# Designing a minibinder for a peptidase A2 domain-containing protein

The target is a peptidase A2 domain-containing protein from Candidatus Blackburnbacteria.

Target sequence: MNFPYLVLPGGSLTPRPLLPVTYKYKDYTTKDVLALVDSGADYSFASLRMALELGIKLKGKKQIPIRGFSGSVTECFPEQLFIRIAGREVLTTIYFGGPLTHEFIPIIGQETFFDKAKITFERYKQAFSVEWRNKPSKRK

Starting binder: SYAEDLLNLARKLAEEGEVTEKEAEEILRELQRAIDEFRAAKGDEREQERVRRIAYDALSILIVLVDPEEFPELHEAMKEALRSI

Co-folded model of the target and the binder:
């Protein structure tokens, strides 16, 4: 599957490898949310605003310290949920965190998406492609 | 200010570690008052930013304390507060 690089409204003018992703937790599914396909991220991240929207119970959940590029540490709440990305539904751990005052787009990192797909970035064409490593399940 | 009252309530509840049904009703009232304070400050960007920061600090505490299945009305109110502020 081939995808264009996109520019986010109101932000940086740099085109980026963004994919529409839906997040499913229990009986709730988000609308399509543009997420950054980020080979430099170990994990997938989303905001606490999304955790609230999904109805994720944070009370009593362990926080995991996650170190960013600058060396700053963010305490995140991991949760397993299904995401729909590049035409498939996958079970993924999302790390929810960051201050509520900080708006950021979700990040799709090395675990799990990059374990399951060959991703080719052609920045000079402003395009990237996704080839799933395995055939879809019989009822996907 | 109403936003400060909400934050003080959130901090008190964080020390207790639990939220009772009565306390959830109190949070609902204080949350609405903080939203009203924010709206009343329309046209004063400095005051709106002050109220927003305080309310978001309170919400950051409350989102960890409030179980959405135990207090679904309060959970919805917190979602609405984030959209309104």
């Amino acid at each position: 599957m081939n995808f264009p690089y996109l520019v986010l409204p109101g932000g940086s003018l740099t085109p980026r490898p963004l994919l529409p992703v839906t997040y499913k937790y229990k009986d709730y599914t988000t609308k399509d949310v543009l997420a950054l396909v980020d080979s430099g991220a170990d994990y997938s991240f989303a905001s606490l605003r999304m955790a609230l929207e999904l109805g994720i119970k944070l009370k009593g959940k362990k926080q995991i310290p996650i170190r960013g590029f600058s060396g700053s540490v963010t305490e995140c709440f991991p949760e397993q949920l299904f995401i729909r990305i590049a035409g498939r539904e996958v079970l993924t751990t999302i790390y929810f965190g960051g201050p509520l005052t900080h708006e950021f787009i979700p990040i799709i990192g090395q675990e799990t998406f990059f374990d399951k797909a060959k991703i080719t970035f052609e920045r000079y064409k402003q395009a990237f492609s996704v080839e799933w490593r395995n055939k879809p399940s019989k009822r996907k | 200010s109403y936003a400060e009252d909400l934050l003080n309530l959130a901090r008190k509840l964080a020390e207790e570690g639990e939220v009772t049904e009565k306390e959830a009703e109190e949070i609902l009232r204080e949350l609405q008052r903080a939203i009203d304070e924010f709206r009343a400050a329309k046209g004063d960007e400095r005051e709106q930013e002050r109220v927003r920061r305080i309310a978001y600090d309170a919400l950051s505490i409350l989102i960890v304390l409030v179980d959405p299945e135990e207090f679904p009305e309060l959970h919805e109110a917190m979602k609405e507060a984030l959209r309104s502020i």

All structures and binding outcomes described here are computed rather than measured.

## Y56W, E69Q, K79E and R83Q

Following these four replacements, the target is predicted to be bound far more weakly than by the starting design, which remains the baseline for comparison. Binder Y56 originally hydrogen-bonds to target R49 and lies against R49, L100 and T101. Binder E69 forms a salt bridge with target K26, while K79 and R83 both pair with target E53.

The variant has no reliable bound structure. It removes the charge pairing of all three salt bridges and enlarges a ring at the interface, so the loss cannot be assigned to one replacement.

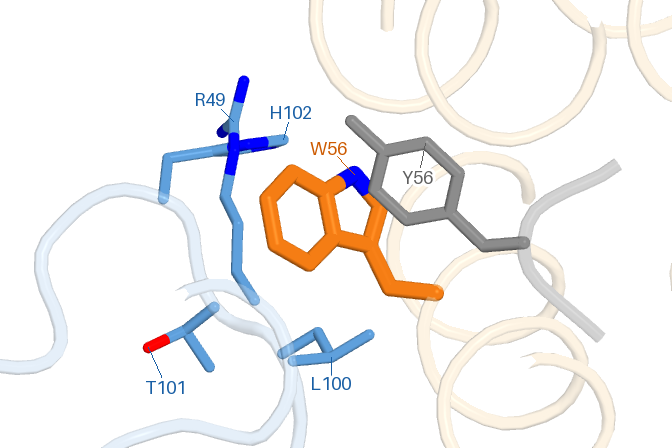
Y56W beside target R49, L100, T101 and H102, with the old side chain gray, the new one orange and target residues blue. Throughout, dashed lines are the polar contacts of just the one model drawn; a bond that most other predictions lack is treated as absent in the text.

## V64E, E70D, K79L and R83E

The prediction for this set is greatly reduced binding. In the baseline, binder V64 makes a backbone-to-backbone hydrogen bond with target K59, which binder E70 only grazes. The variant cannot be placed with confidence. Both positive partners of target E53 are gone, and one is now negative, which plausibly contributes, although the four effects cannot be separated.

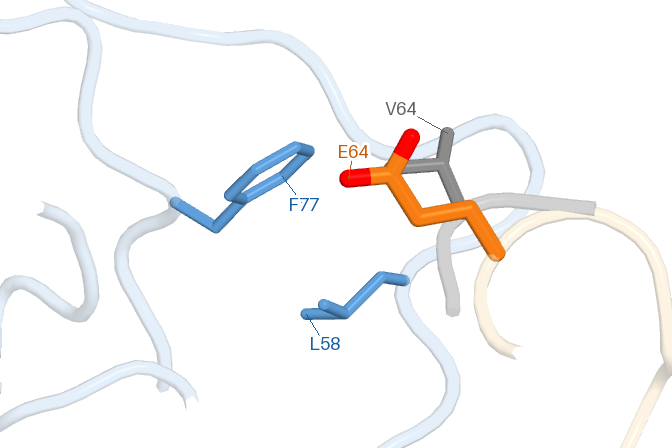
V64E laid onto the baseline pose, with target L58 and F77.

## L82E

The L82E variant's predicted affinity sinks far below the baseline. Binder L82, in helix 4, rests against target R49, L52 and L100. With glutamate, no dependable pose emerges. Although an arginine is nearby, the likely explanation is that this site needs nonpolar packing, and a charged group pays heavily for leaving water to sit between leucines.

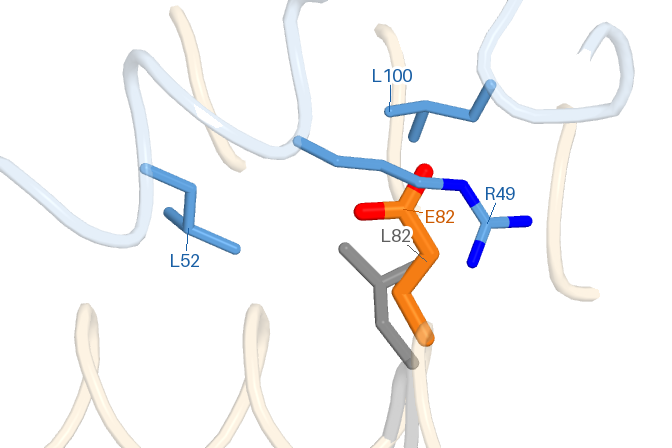
L82E laid onto the baseline pose, with target R49, L52 and L100.

## E69D

Following E69D, the target is expected to be bound about as well as by the baseline, which is retained. Aspartate is one methylene shorter than glutamate, yet this binder loop residue still forms its salt bridge with target K26. The flexible lysine presumably accommodates either length.

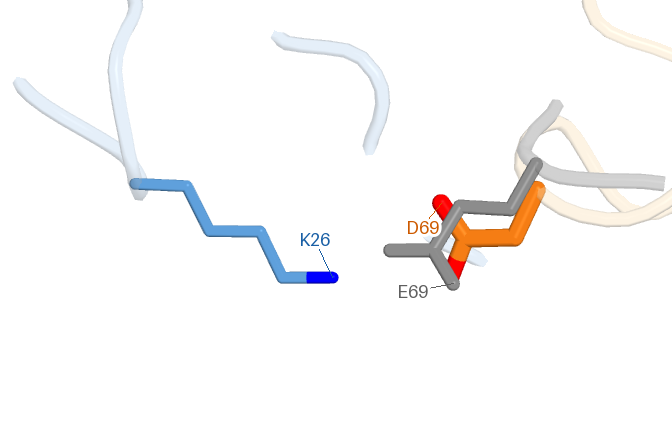
E69D beside target K26.

## R83Y

R83Y is predicted to reduce binding sharply. Binder R83, in helix 4, forms a salt bridge with target E53, and the tyrosine variant yields no trustworthy complex. Tyrosine cannot supply the positive charge, and its rigid ring may also fit poorly. Either could account for the loss.

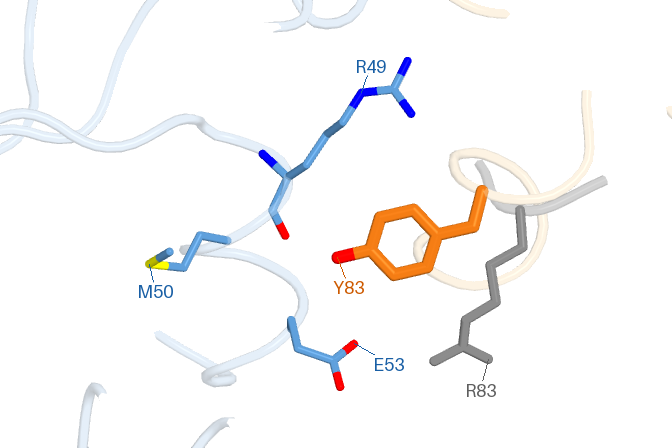
R83Y laid onto the baseline pose, with target R49, M50 and E53.

## E23N

The E23N variant's predicted affinity rises above the baseline, and it becomes the new baseline. Position 23 lies in binder helix 2, where neither glutamate nor asparagine makes a steady contact with the target. The replacement removes a negative charge, but the contacts do not explain the gain.

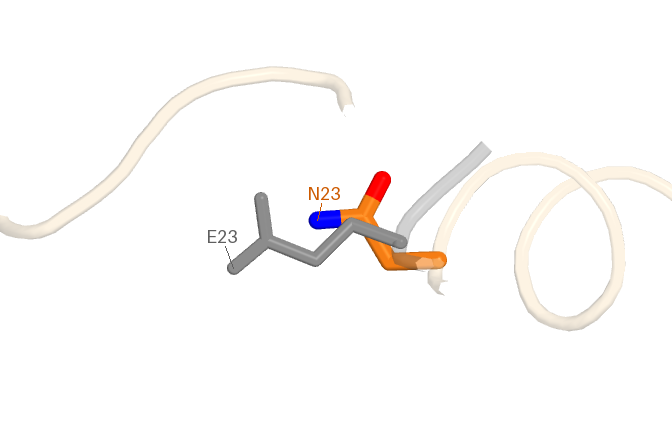
E23N, with no target residue close enough to be drawn.

## K42R, Y56K, L65M and L82F

After these replacements, the target is predicted to be bound far less well than by the baseline. Binder K56 only brushes target R49 and E103, losing the tyrosine's packing and hydrogen bond. Binder F82 lies against target R49, L52 and E53, whereas leucine reaches R49 and L100. Position 42 stays out of contact, and position 65 loses its light touch on target K59.

The binder also shifts. Its D57 and S60 now engage target R49, and S60 meets L100, but I63 leaves target L58, and V64 loses both its backbone bond to K59 and its packing on F77. The new contacts evidently do not compensate, though no single replacement can be blamed.

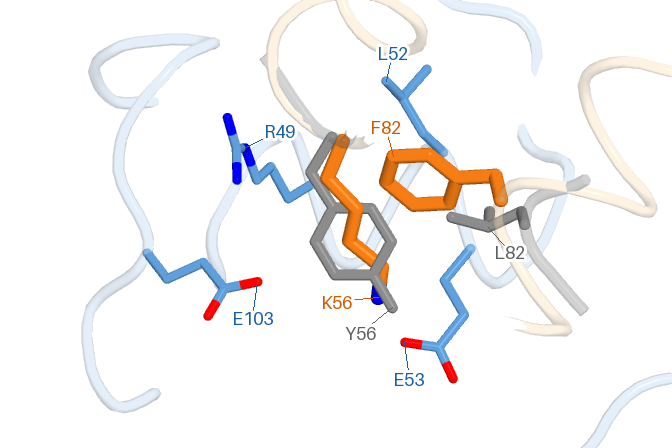
L82F and Y56K with target R49, L52, E53 and E103, the old binder laid onto the new pose.

## L65F

L65F makes little difference to predicted binding and is not carried forward. Both side chains, in binder helix 3, only skim target K59, so the larger ring apparently finds nothing more to grip. Neighboring V64 loses its contact with target F77 without evident cost.

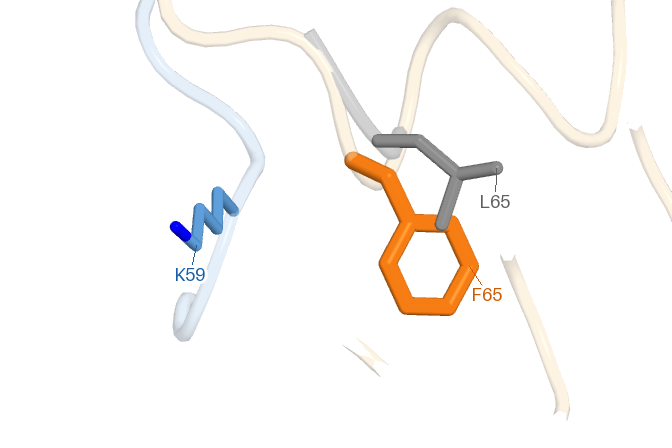
L65F beside target K59.

## K79E

The K79E variant's computed affinity falls below the baseline. In the baseline, binder K79 lies against target L52 and E53 and hydrogen-bonds to the E53 backbone. Glutamate keeps only the L52 contact. It cannot donate that hydrogen bond and brings negative charge near an acidic residue, both plausible reasons for the decline.

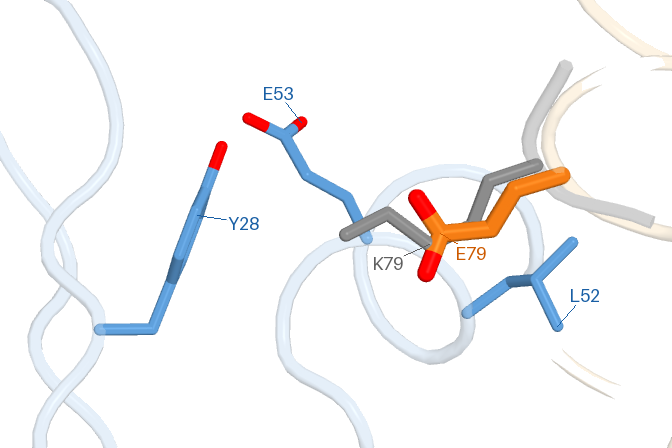
K79E beside target Y28, L52 and E53.

## E69Y

Following E69Y, the target is predicted to be bound about as well as before, and the baseline stands. Tyrosine gives up the salt bridge with target K26, instead packing against that lysine and hydrogen-bonding to the backbone of target G55. Elsewhere, binder K79 gains a salt bridge with E53 and L82 meets L52. The exchange appears even, suggesting that position 69 need not be acidic.

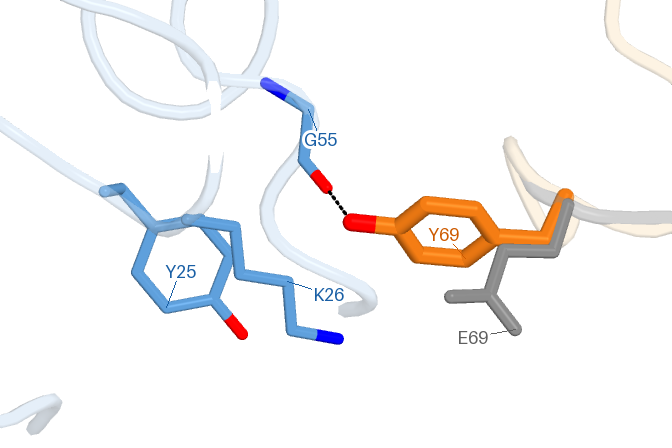
E69Y beside target Y25, K26 and G55.

## L59K, V64W, D67W and K79M

This combination is predicted to weaken binding severely, and no credible pose remains. In the baseline, binder L59 lightly touches target L100, V64 engages K59 and F77, D67 pairs with K57, and K79 bonds to the E53 backbone. Two bulky tryptophans may crowd the interface, and the polar interactions of D67 and K79 are forfeited, but the individual costs are unknown.

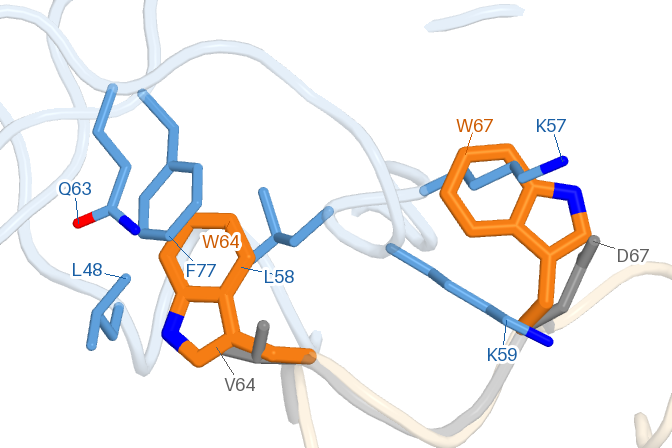
V64W and D67W laid onto the baseline pose, with target L48, K57, L58, K59, Q63 and F77.

## L82R

The L82R variant's predicted affinity drops far below the baseline. Leucine's packing against target R49 and L100 gives way to an uncertain pose. Arginine may be repelled by R49, but glutamate also fares badly here, so the more general inference is that the site disfavors charge of either sign.

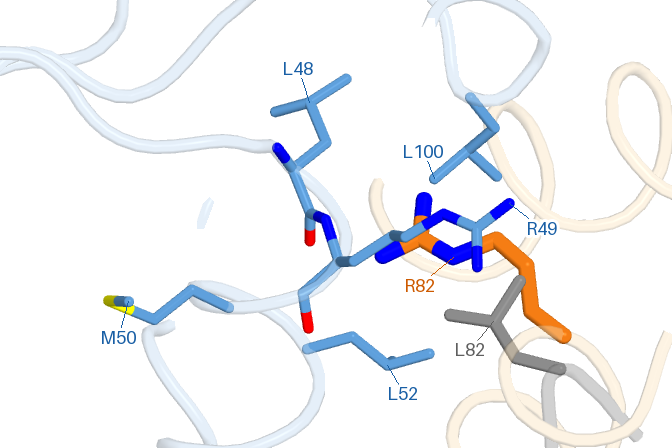
L82R laid onto the baseline pose, with target L48, R49, M50, L52 and L100.

## V64Q

With V64Q, the target is expected to be bound as well as by the baseline, so valine stays. Glutamine still packs against target F77, although the backbone hydrogen bond to target K59 disappears. That bond seems dispensable in this variant, and the position tolerates a longer, neutral polar side chain.

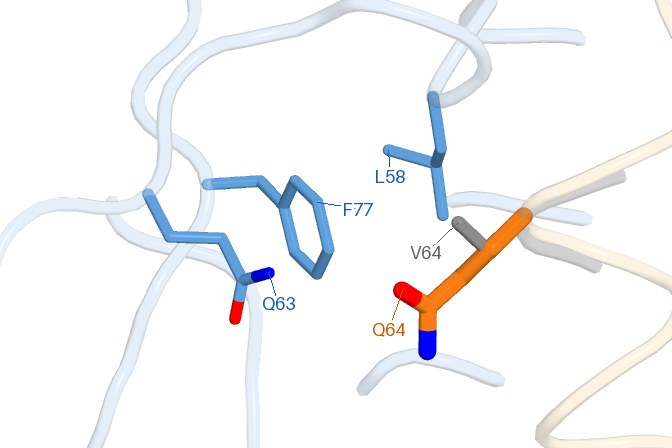
V64Q beside target L58, Q63 and F77.

## L82K

The prediction for L82K is a large loss of binding. Lysine has a hydrocarbon stem that might mimic leucine against target R49 and L100, yet the variant finds no convincing pose. As with glutamate and arginine, the likely cause is a charged tip in a largely nonpolar site.

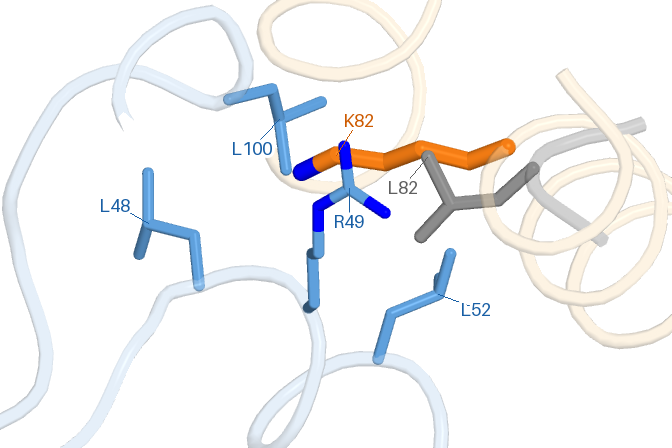
L82K laid onto the baseline pose, with target L48, R49, L52 and L100.

## R53Y

The R53Y variant's predicted affinity climbs above the baseline, and it is carried forward together with E23N. Binder R53, in helix 3, has no steady target contact, whereas tyrosine packs against target T101. Binder K79 also gains a salt bridge with target E53. The ring probably helps by extending the contact surface beside Y56.

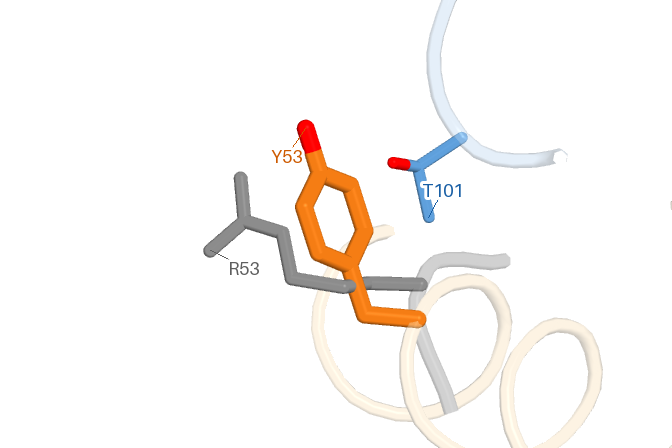
R53Y beside target T101.

## Y56F

Following Y56F, the target is predicted to be bound about as well as by the baseline, which keeps its tyrosine. Removing the hydroxyl eliminates the hydrogen bond to target R49, and the packing against R49 goes too. The ring still lies against target L100 and T101, suggesting that this packing matters more than the hydrogen bond.

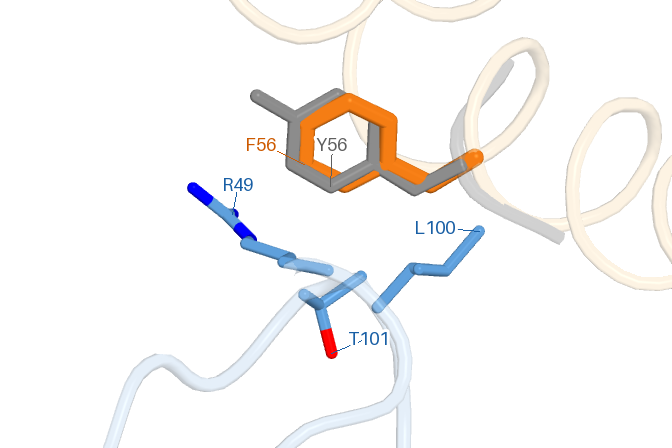
Y56F beside target R49, L100 and T101.

## Q32R, E69R, F71Y and H75R

These replacements are predicted to enhance binding, and all four are kept. Binder positions 32 and 71 make no steady target contact before or after. R69 trades the salt bridge with target K26 for one with D27, packs against K26 and Y28, and hydrogen-bonds to the G55 backbone, despite the like charge of K26 nearby.

Binder R75 preserves histidine's packing and backbone hydrogen bond with target L52. It adds packing and a hydrogen bond to Y28, and another bond to the E53 backbone. Binder P68 moves from target K57 to I56, while I63 loses L58 and K79 no longer packs on E53. The arginines' reach into the loop from K26 to Y28 is a plausible source of the gain, but no variant isolates either one.

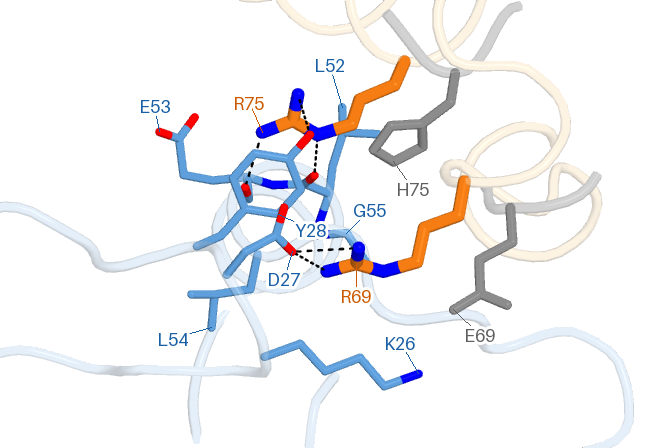
H75R and E69R beside target K26, D27, Y28, L52, E53, L54 and G55.

## What the target asks of a binder

The best design combines E23N, Q32R, R53Y, E69R, F71Y and H75R. Its modelled interface is confident, and it is predicted to bind far better than the starting design.

Final binder: SYAEDLLNLARKLAEEGEVTEKNAEEILRELRRAIDEFRAAKGDEREQERVRYIAYDALSILIVLVDPREYPELREAMKEALRSI

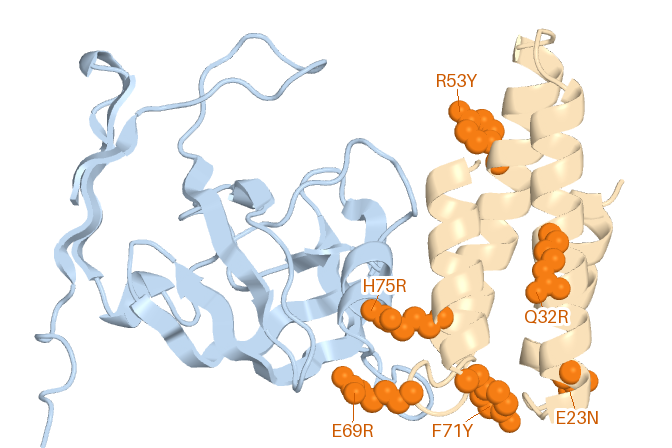
The final complex, with the target pale blue, the binder pale orange and side chains that differ from the start as orange spheres.

The predictions favor a largely nonpolar center, with binder I63, M78 and L82 covering target L48, L52 and L100. Position 82 is best left as leucine, since every charged replacement is strongly disfavored. An aromatic ring suits position 56, with or without a hydroxyl, and tyrosine is preferred to arginine at 53.

Around this center, the favored design pairs binder D67 with target K57 and places long hydrogen-bond donors at 69 and 75, toward target D27, Y28 and nearby backbone groups. Positions 64, 65 and 69 tolerate some variation. Near target E53, the predictions favor keeping K79 and R83, even though their salt bridges are not among the final model's main contacts, and avoiding glutamate at 79 or tyrosine at 83.